The target is a type II toxin-antitoxin system RelE/ParE family toxin from Segatella.

Target sequence: MEIIWSDMALHQLDGILDYVEEHFGASVSRKTLDDIDSKVGRLLLFPESGTPDYSYSSKLLNDKVLIRHLNIGPNVVYYNIDGEIINIMVIAHYRQSTVTVVKMINRFIEHHTK

Starting nanobody, numbered sequentially along the chain: EVQLVESGGGLVQPGRSLTLSCAASGFTFGNSVMGWYRQAPGKQRELVAAIAGGATKYADSVKGRFTISRDNAKNSIYLQMNSLRPEDTALYYCARYSLLVSPNNFVWGQGTQVTVSS

Folding the sequences together gives this model.
């Protein structure tokens, strides 16, 4: 198993960490990063441990892609499993709209669908 | 800087035991995802055992024989290898997952050789 972060997800992560640092300080931002890192890393052991999102999955450009999520504090990590690859497609605040999240995931699928 | 140093490898007879150690430095140890991988001659590197918090996972080929453990006070993980078989012969690597480590998201030790032979 291998974990791959999309460029979009890495950009979203940078935004989250910058926001936390600005509002709560560098120590809190570092703890936030460590928490995300450790909880996403657990997927190497238990790739199916995230909650399956069948409703989100049915709204995708490719309906054979099953989306799962992890809640990490106020942030939600959306991922799929493709063979031995775990794709971290999106990380967003839990208040982010379903429509926006689905658009982001479909953008990932367009770049990675054969 | 992140460093992982393995030790405890050697030549042993089948059925014997070894304990591998991995001393870690340069990161927050307690919650990190760590593991042992091995690479036999002519084969791809494979997961042997991993630990994340209190949870563990083992390759099917080693379940019941190998035990991964963590000692946060010593910043170390261990691999207790019991009932060793010739097919366990490999270079054993300590590894740590980190999402910011490019390109592979893993920091690797240099490895310690385990050879199981009569």

Nothing here was measured: every structure and every effect on binding is a computed prediction.

## Variant 1: position 97

The first substitution was tyrosine 97 to serine, in the nanobody's CDR3 loop. The tyrosine lay against the target's Ile3, Asp37, Gly41 and Leu44. Predicted binding was weaker, so the starting design remained the incumbent, the best design so far. The variant could not be placed reliably on the target, probably because serine is too small to cover the surface that the ring did.

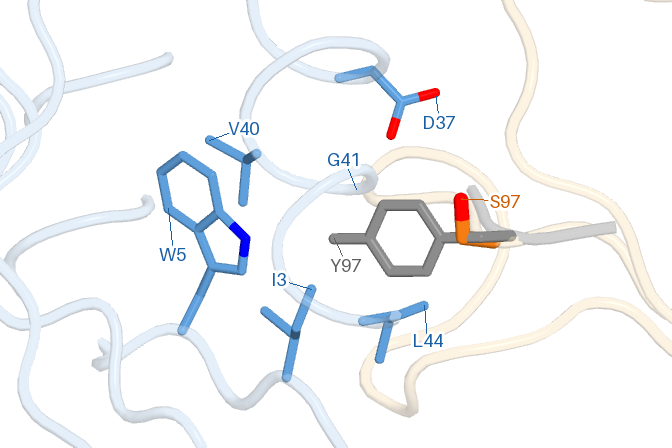
Tyrosine 97 (gray) to serine (orange), with target residues including Ile3, Asp37, Gly41 and Leu44 in blue. In every panel, a dashed line is a polar contact in that particular model; the text goes by what most predictions agree on, which may be fewer bonds.

## Variant 2: position 100

Leucine 100 to tyrosine altered a CDR3 residue that rested on the target's Leu33. Predicted binding was about the same, and the incumbent stayed. The tyrosine kept that contact, reached the target's Leu13 and formed a hydrogen bond to Asp14, so extra contacts alone did not guarantee a gain.

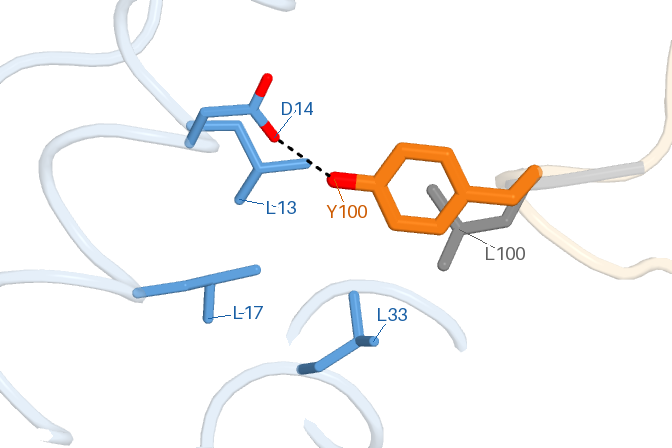
Leucine 100 to tyrosine, with the target's Leu13, Asp14, Leu17 and Leu33.

## Variant 3: position 52

In CDR2, alanine 52 to tyrosine replaced a methyl group that sat against the target's Leu45. Predicted binding weakened, and no dependable pose emerged. There may be too little room here for an aromatic ring.

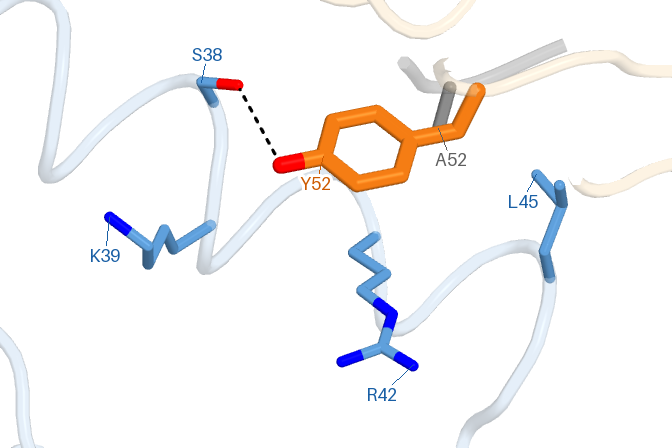
Alanine 52 to tyrosine, with the target's Ser38, Lys39, Arg42 and Leu45.

## Variant 4: position 57

Lysine 57 to phenylalanine changed a CDR2 residue that leaned on the target's Leu45 and hydrogen-bonded to its backbone. The result was weaker predicted binding, with an uncertain pose. A phenylalanine side chain cannot donate that hydrogen bond, which may account for the loss.

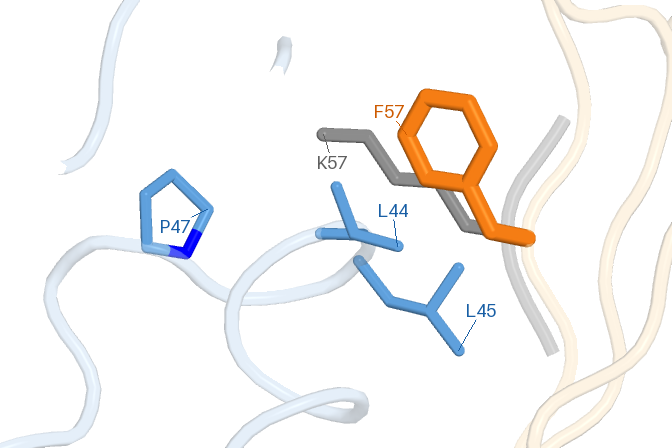
Lysine 57 to phenylalanine, with the target's Leu44, Leu45 and Pro47.

## Variant 5: position 98

Serine 98 to glycine removed the side chain of a CDR3 residue that only grazed the target's Asp37. Predicted binding was weaker, and the complex could not be modelled with confidence. So faint a contact explains little, though glycine may have made the loop too flexible.

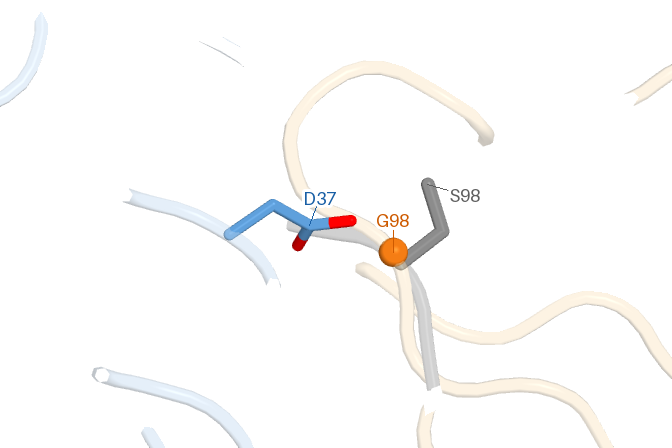
Serine 98 to glycine, beside the target's Asp37.

## Variant 6: positions 97 and 105

This variant combined tyrosine 97 to proline with asparagine 105 to serine. The tyrosine covered the target's Ile3, Asp37, Gly41 and Leu44, while the asparagine just brushed Ile3. The pair weakened predicted binding and gave no reliable pose. Losing the ring is the likelier cause, given variant 1, but neither substitution was tested alone.

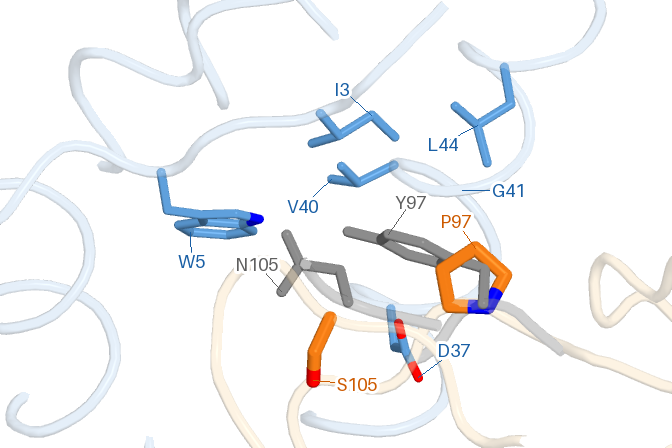
Tyrosine 97 to proline and asparagine 105 to serine, with target residues including Ile3, Asp37, Gly41 and Leu44.

## Variant 7: position 50

Alanine 50 to aspartate changed another CDR2 methyl group in contact with the target's Leu45. Predicted binding was far weaker, and the nanobody had no convincing placement. Burying a carboxylate against leucine would strip away its water without supplying a polar partner, a plausible source of the penalty.

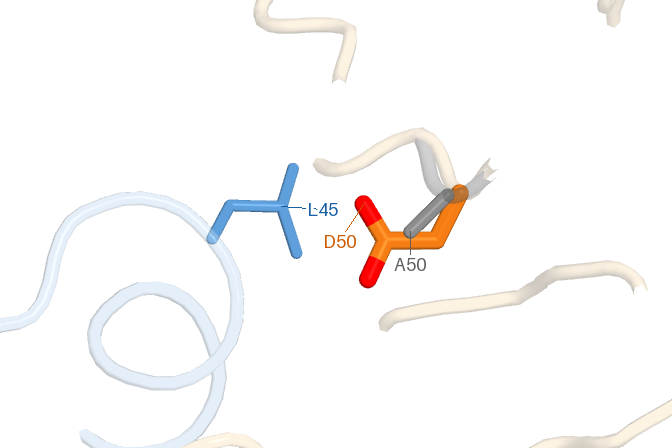
Alanine 50 to aspartate, laid onto the incumbent's pose beside the target's Leu45.

## Variant 8: position 56

Next came threonine 56 to glycine, at a CDR2 residue that skimmed the target's Leu45 and Phe46. Predicted binding was essentially unchanged, and the starting design stayed in place. The glycine made no consistent contact, suggesting that the threonine had contributed little.

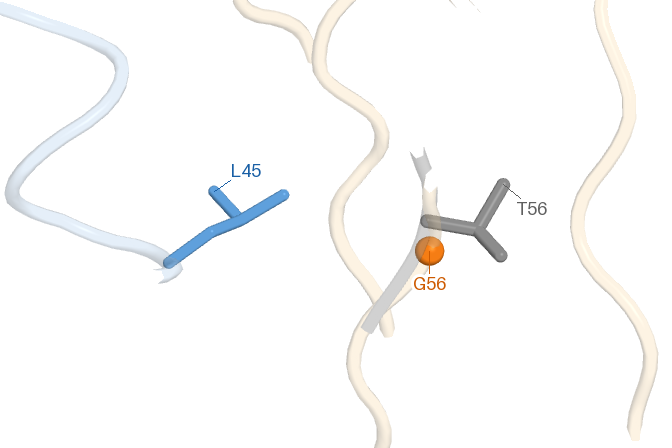
Threonine 56 to glycine, near the target's Leu45.

## Variant 9: position 55

Alanine 55 to glycine trimmed a CDR2 residue that packed against the target's Phe46. Predicted binding was stronger, and this variant became the incumbent. Gly55 made only glancing contact with the target's Leu45 and Phe46, so the contacts do not explain the gain. Glycine can adopt backbone angles that are costly for alanine, which perhaps let the loop relax.

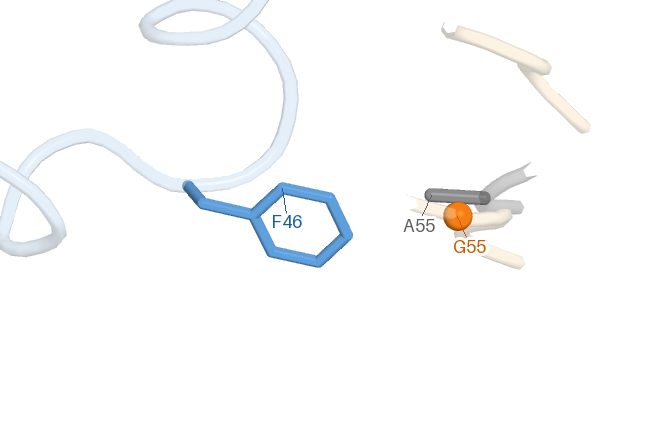
Alanine 55 to glycine, beside the target's Phe46.

## Variant 10: position 98

With Gly55 carried forward, serine 98 to histidine revisited the residue at the fringe of the target's Asp37. Predicted binding hardly moved, and serine was retained. Histidine touched Asp37 just as lightly, apparently fitting without adding anything.

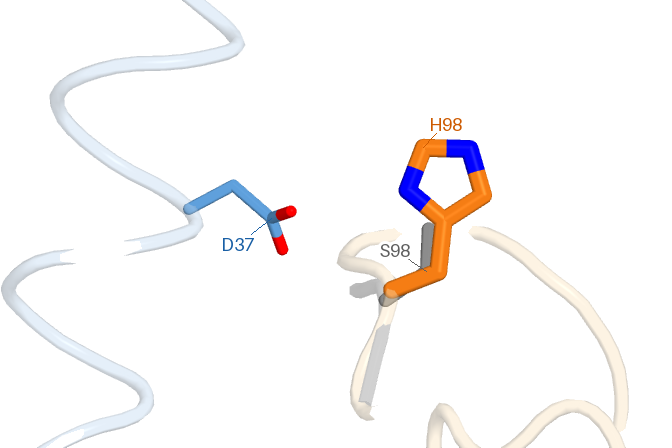
Serine 98 to histidine, beside the target's Asp37.

## Variant 11: positions 57 and 99

Lysine 57 to arginine came together with leucine 99 to alanine. The lysine had its packing and hydrogen bond at the target's Leu45. The leucine, in CDR3, lay against the target's Trp5, Leu13 and Asp37, and its backbone hydrogen-bonded to Asp37. Predicted binding strengthened, and both substitutions joined the incumbent.

Arg57 only brushed Leu45. Ala99 touched the target's Val40, and its backbone formed hydrogen bonds to Trp5 and Asp37. Elsewhere in the nanobody, Ser98 gained a hydrogen bond to Asp37, while Phe106 lost its packing against the target's Leu44. A smaller residue at 99 may have let CDR3 settle more favorably, but the credit cannot be divided between the substitutions.

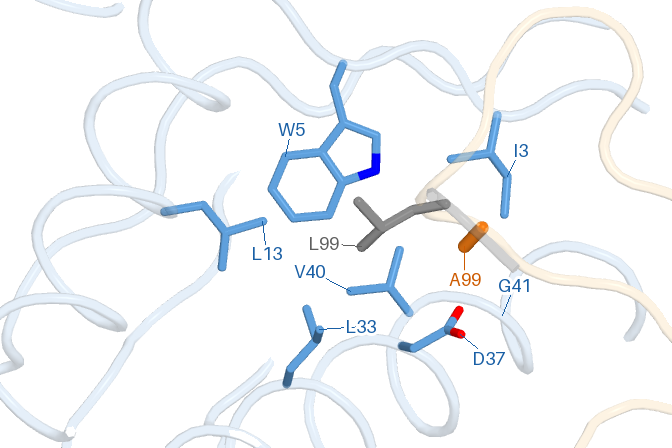
Leucine 99 to alanine, with target residues including Trp5, Leu13, Asp37 and Val40.

## Variant 12: position 106

Phenylalanine 106 to leucine shrank a CDR3 side chain that now scarcely reached the target's Leu44. Predicted binding was weaker than the incumbent's. Leu106 held no steady contact, and the pose shifted. The nanobody's Tyr97 lost its packing on Ile3 and Gly41, its Val33 moved from Gly41 to Arg42 and Leu45, and its Thr28 backbone gained a hydrogen bond to Asp34. The phenylalanine ring may help to position Tyr97, even when its own target contact is slight.

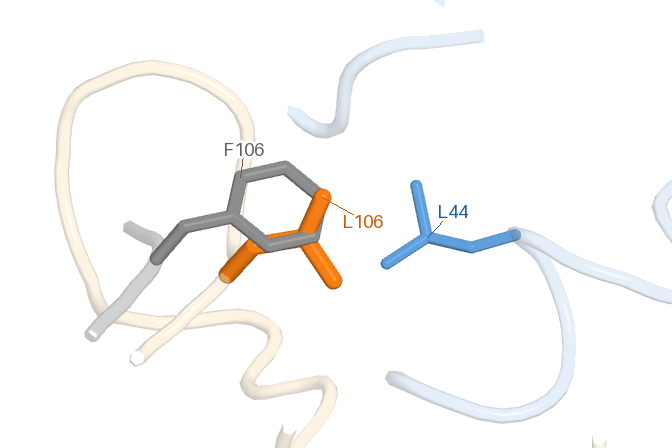
Phenylalanine 106 to leucine, near the target's Leu44.

## Variant 13: position 98

Serine 98 to lysine replaced the residue that now hydrogen-bonded to the target's Asp37. Predicted binding came out weaker. Yet the lysine formed salt bridges with the target's Asp34 and Asp37, the nanobody's Asn31 backbone bonded to Ser38, and its Phe106 returned to Leu44. These contacts do not account for the result, although salt bridges do not always repay the cost of dehydrating and ordering a long side chain.

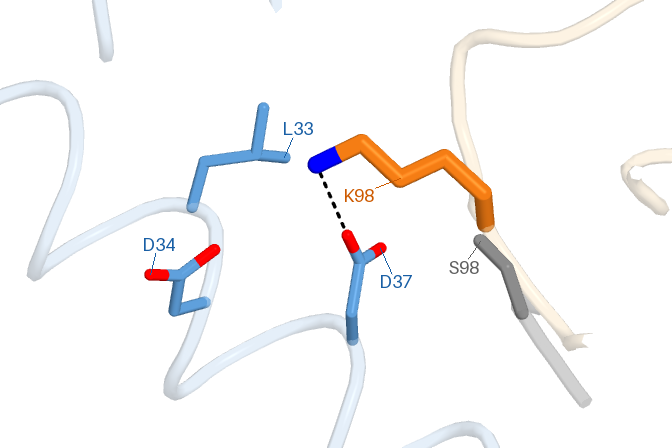
Serine 98 to lysine, with the target's Leu33, Asp34 and Asp37.

## Variant 14: positions 98 and 105

Serine 98 to lysine was then paired with asparagine 105 to tyrosine. In the incumbent, the serine bonded to the target's Asp37 and the asparagine lightly touched Ile3. Predicted binding was much weaker, with no trustworthy pose. Since lysine alone had cost less, the bulky tyrosine probably added to the damage, at least in this combination.

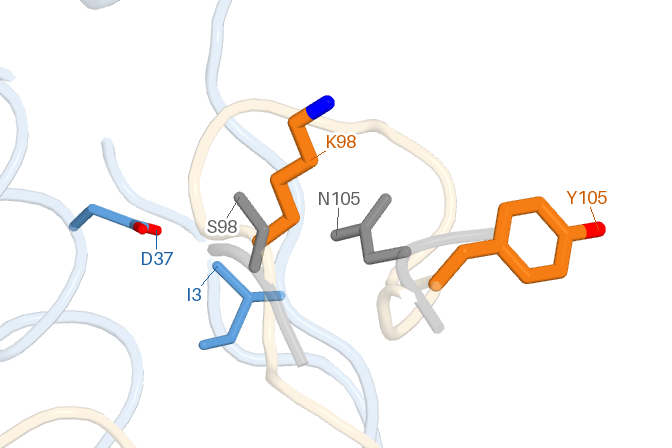
Serine 98 to lysine and asparagine 105 to tyrosine, with the target's Ile3 and Asp37.

## Variant 15: position 100

Leucine 100 to arginine changed a side chain that, in the incumbent, rested on the target's Trp5, Leu33 and Asp37. Stronger predicted binding made this the new incumbent. Arg100 lay along the target's Leu13 and Leu33 and formed a salt bridge with Asp14. In CDR1, the backbones of Thr28 and Asn31 gained hydrogen bonds to the target's Asp34 and Ser38, respectively, and Val33 gained contact with Ser38.

Arginine likely suits this site because its hydrocarbon stem can cover leucines while its charged tip meets the aspartate. The neutral tyrosine of variant 2 reached the same residues without a gain, though in a design that still had Leu99.

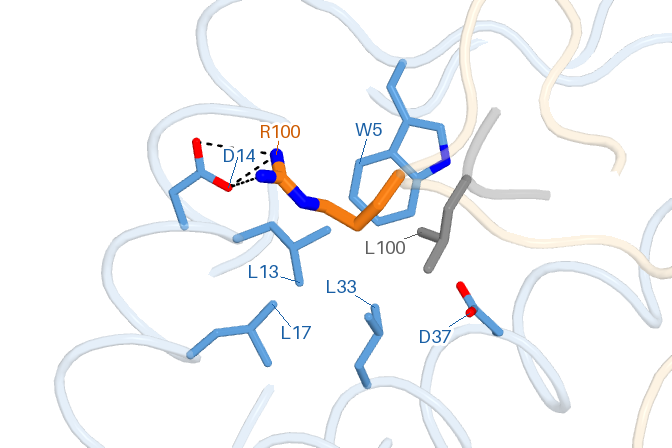
Leucine 100 to arginine, with target residues including Trp5, Leu13, Asp14 and Leu33.

## Variant 16: positions 98 and 99

Serine 98 to aspartate was combined with alanine 99 to leucine. The serine and the alanine's backbone both hydrogen-bonded to the target's Asp37, and the alanine also touched Trp5. Predicted binding was far weaker, so the incumbent stood.

Asp98 sat close to the like-charged Asp37. Leu99 kept the backbone bond and packed against the target's Trp5, Leu13, Leu33 and Asp37, while the nanobody's Thr28 lost its hold on Asp34. Charge repulsion is a likely cause, but the restored leucine may have contributed.

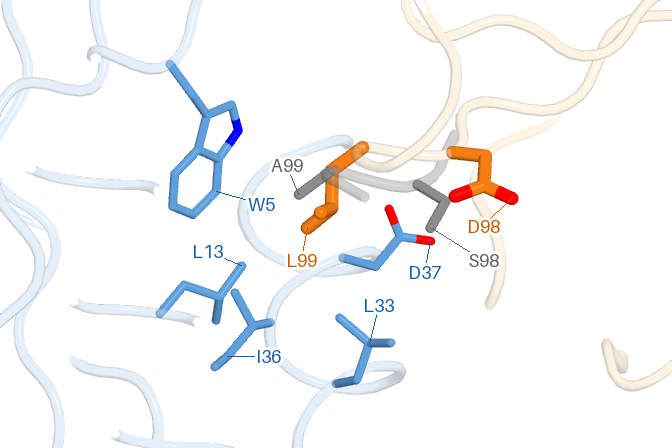
Serine 98 to aspartate and alanine 99 to leucine, with target residues including Trp5, Leu13, Leu33 and Asp37.

## What this target wants

Variant 15 was the best overall, with far stronger predicted binding than the start and a confidently modelled interface. It carried alanine 55 to glycine, lysine 57 to arginine, leucine 99 to alanine and leucine 100 to arginine.

Final sequence: EVQLVESGGGLVQPGRSLTLSCAASGFTFGNSVMGWYRQAPGKQRELVAAIAGGGTRYADSVKGRFTISRDNAKNSIYLQMNSLRPEDTALYYCARYSARVSPNNFVWGQGTQVTVSS

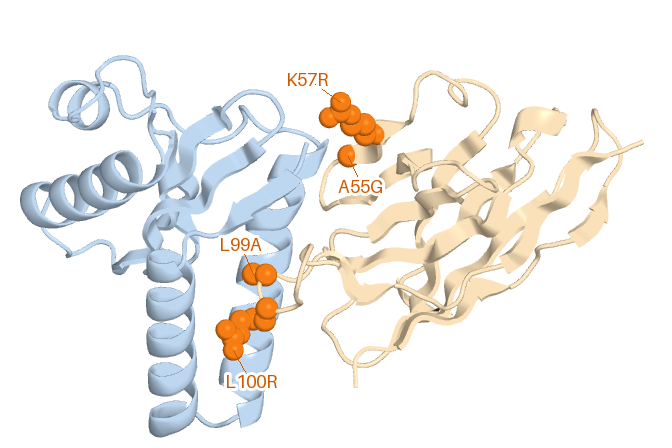
The final complex, with the target in pale blue, the nanobody in pale orange and side chains that differ from the start as orange spheres.

The predictions favor a CDR3 that meets the target's acidic helices with well-placed charges and hydrogen bonds. The nanobody's Arg96 pairs with Asp34 and Asp37, its Arg100 reaches Asp14, and its Ser98 and the backbone of Ala99 bond to Asp37. Aromatic rings cover the neighboring surface, with Tyr97 spanning the target's Ile3, Val40, Gly41 and Leu44, and Phe106 also meeting Leu44. CDR1 adds contacts through Thr28, Asn31 and Val33, which were never varied.

Around the target's Leu45 and Phe46, the predictions favor small CDR2 residues: alanine at 50 and 52, and glycine at 55. Position 57 appears to suit a long hydrogen-bond donor, and in the final model Arg57 bonds to the backbone of the target's Leu44, although its gain came only together with Ala99.

In the binder, the predictions argue against an acid at 50, a bulky ring at 52, phenylalanine at 57, and losing the rings at 97 or 106. At 98 they disfavor glycine, lysine and probably aspartate, leaving a small, neutral hydrogen-bond donor as the best-supported choice.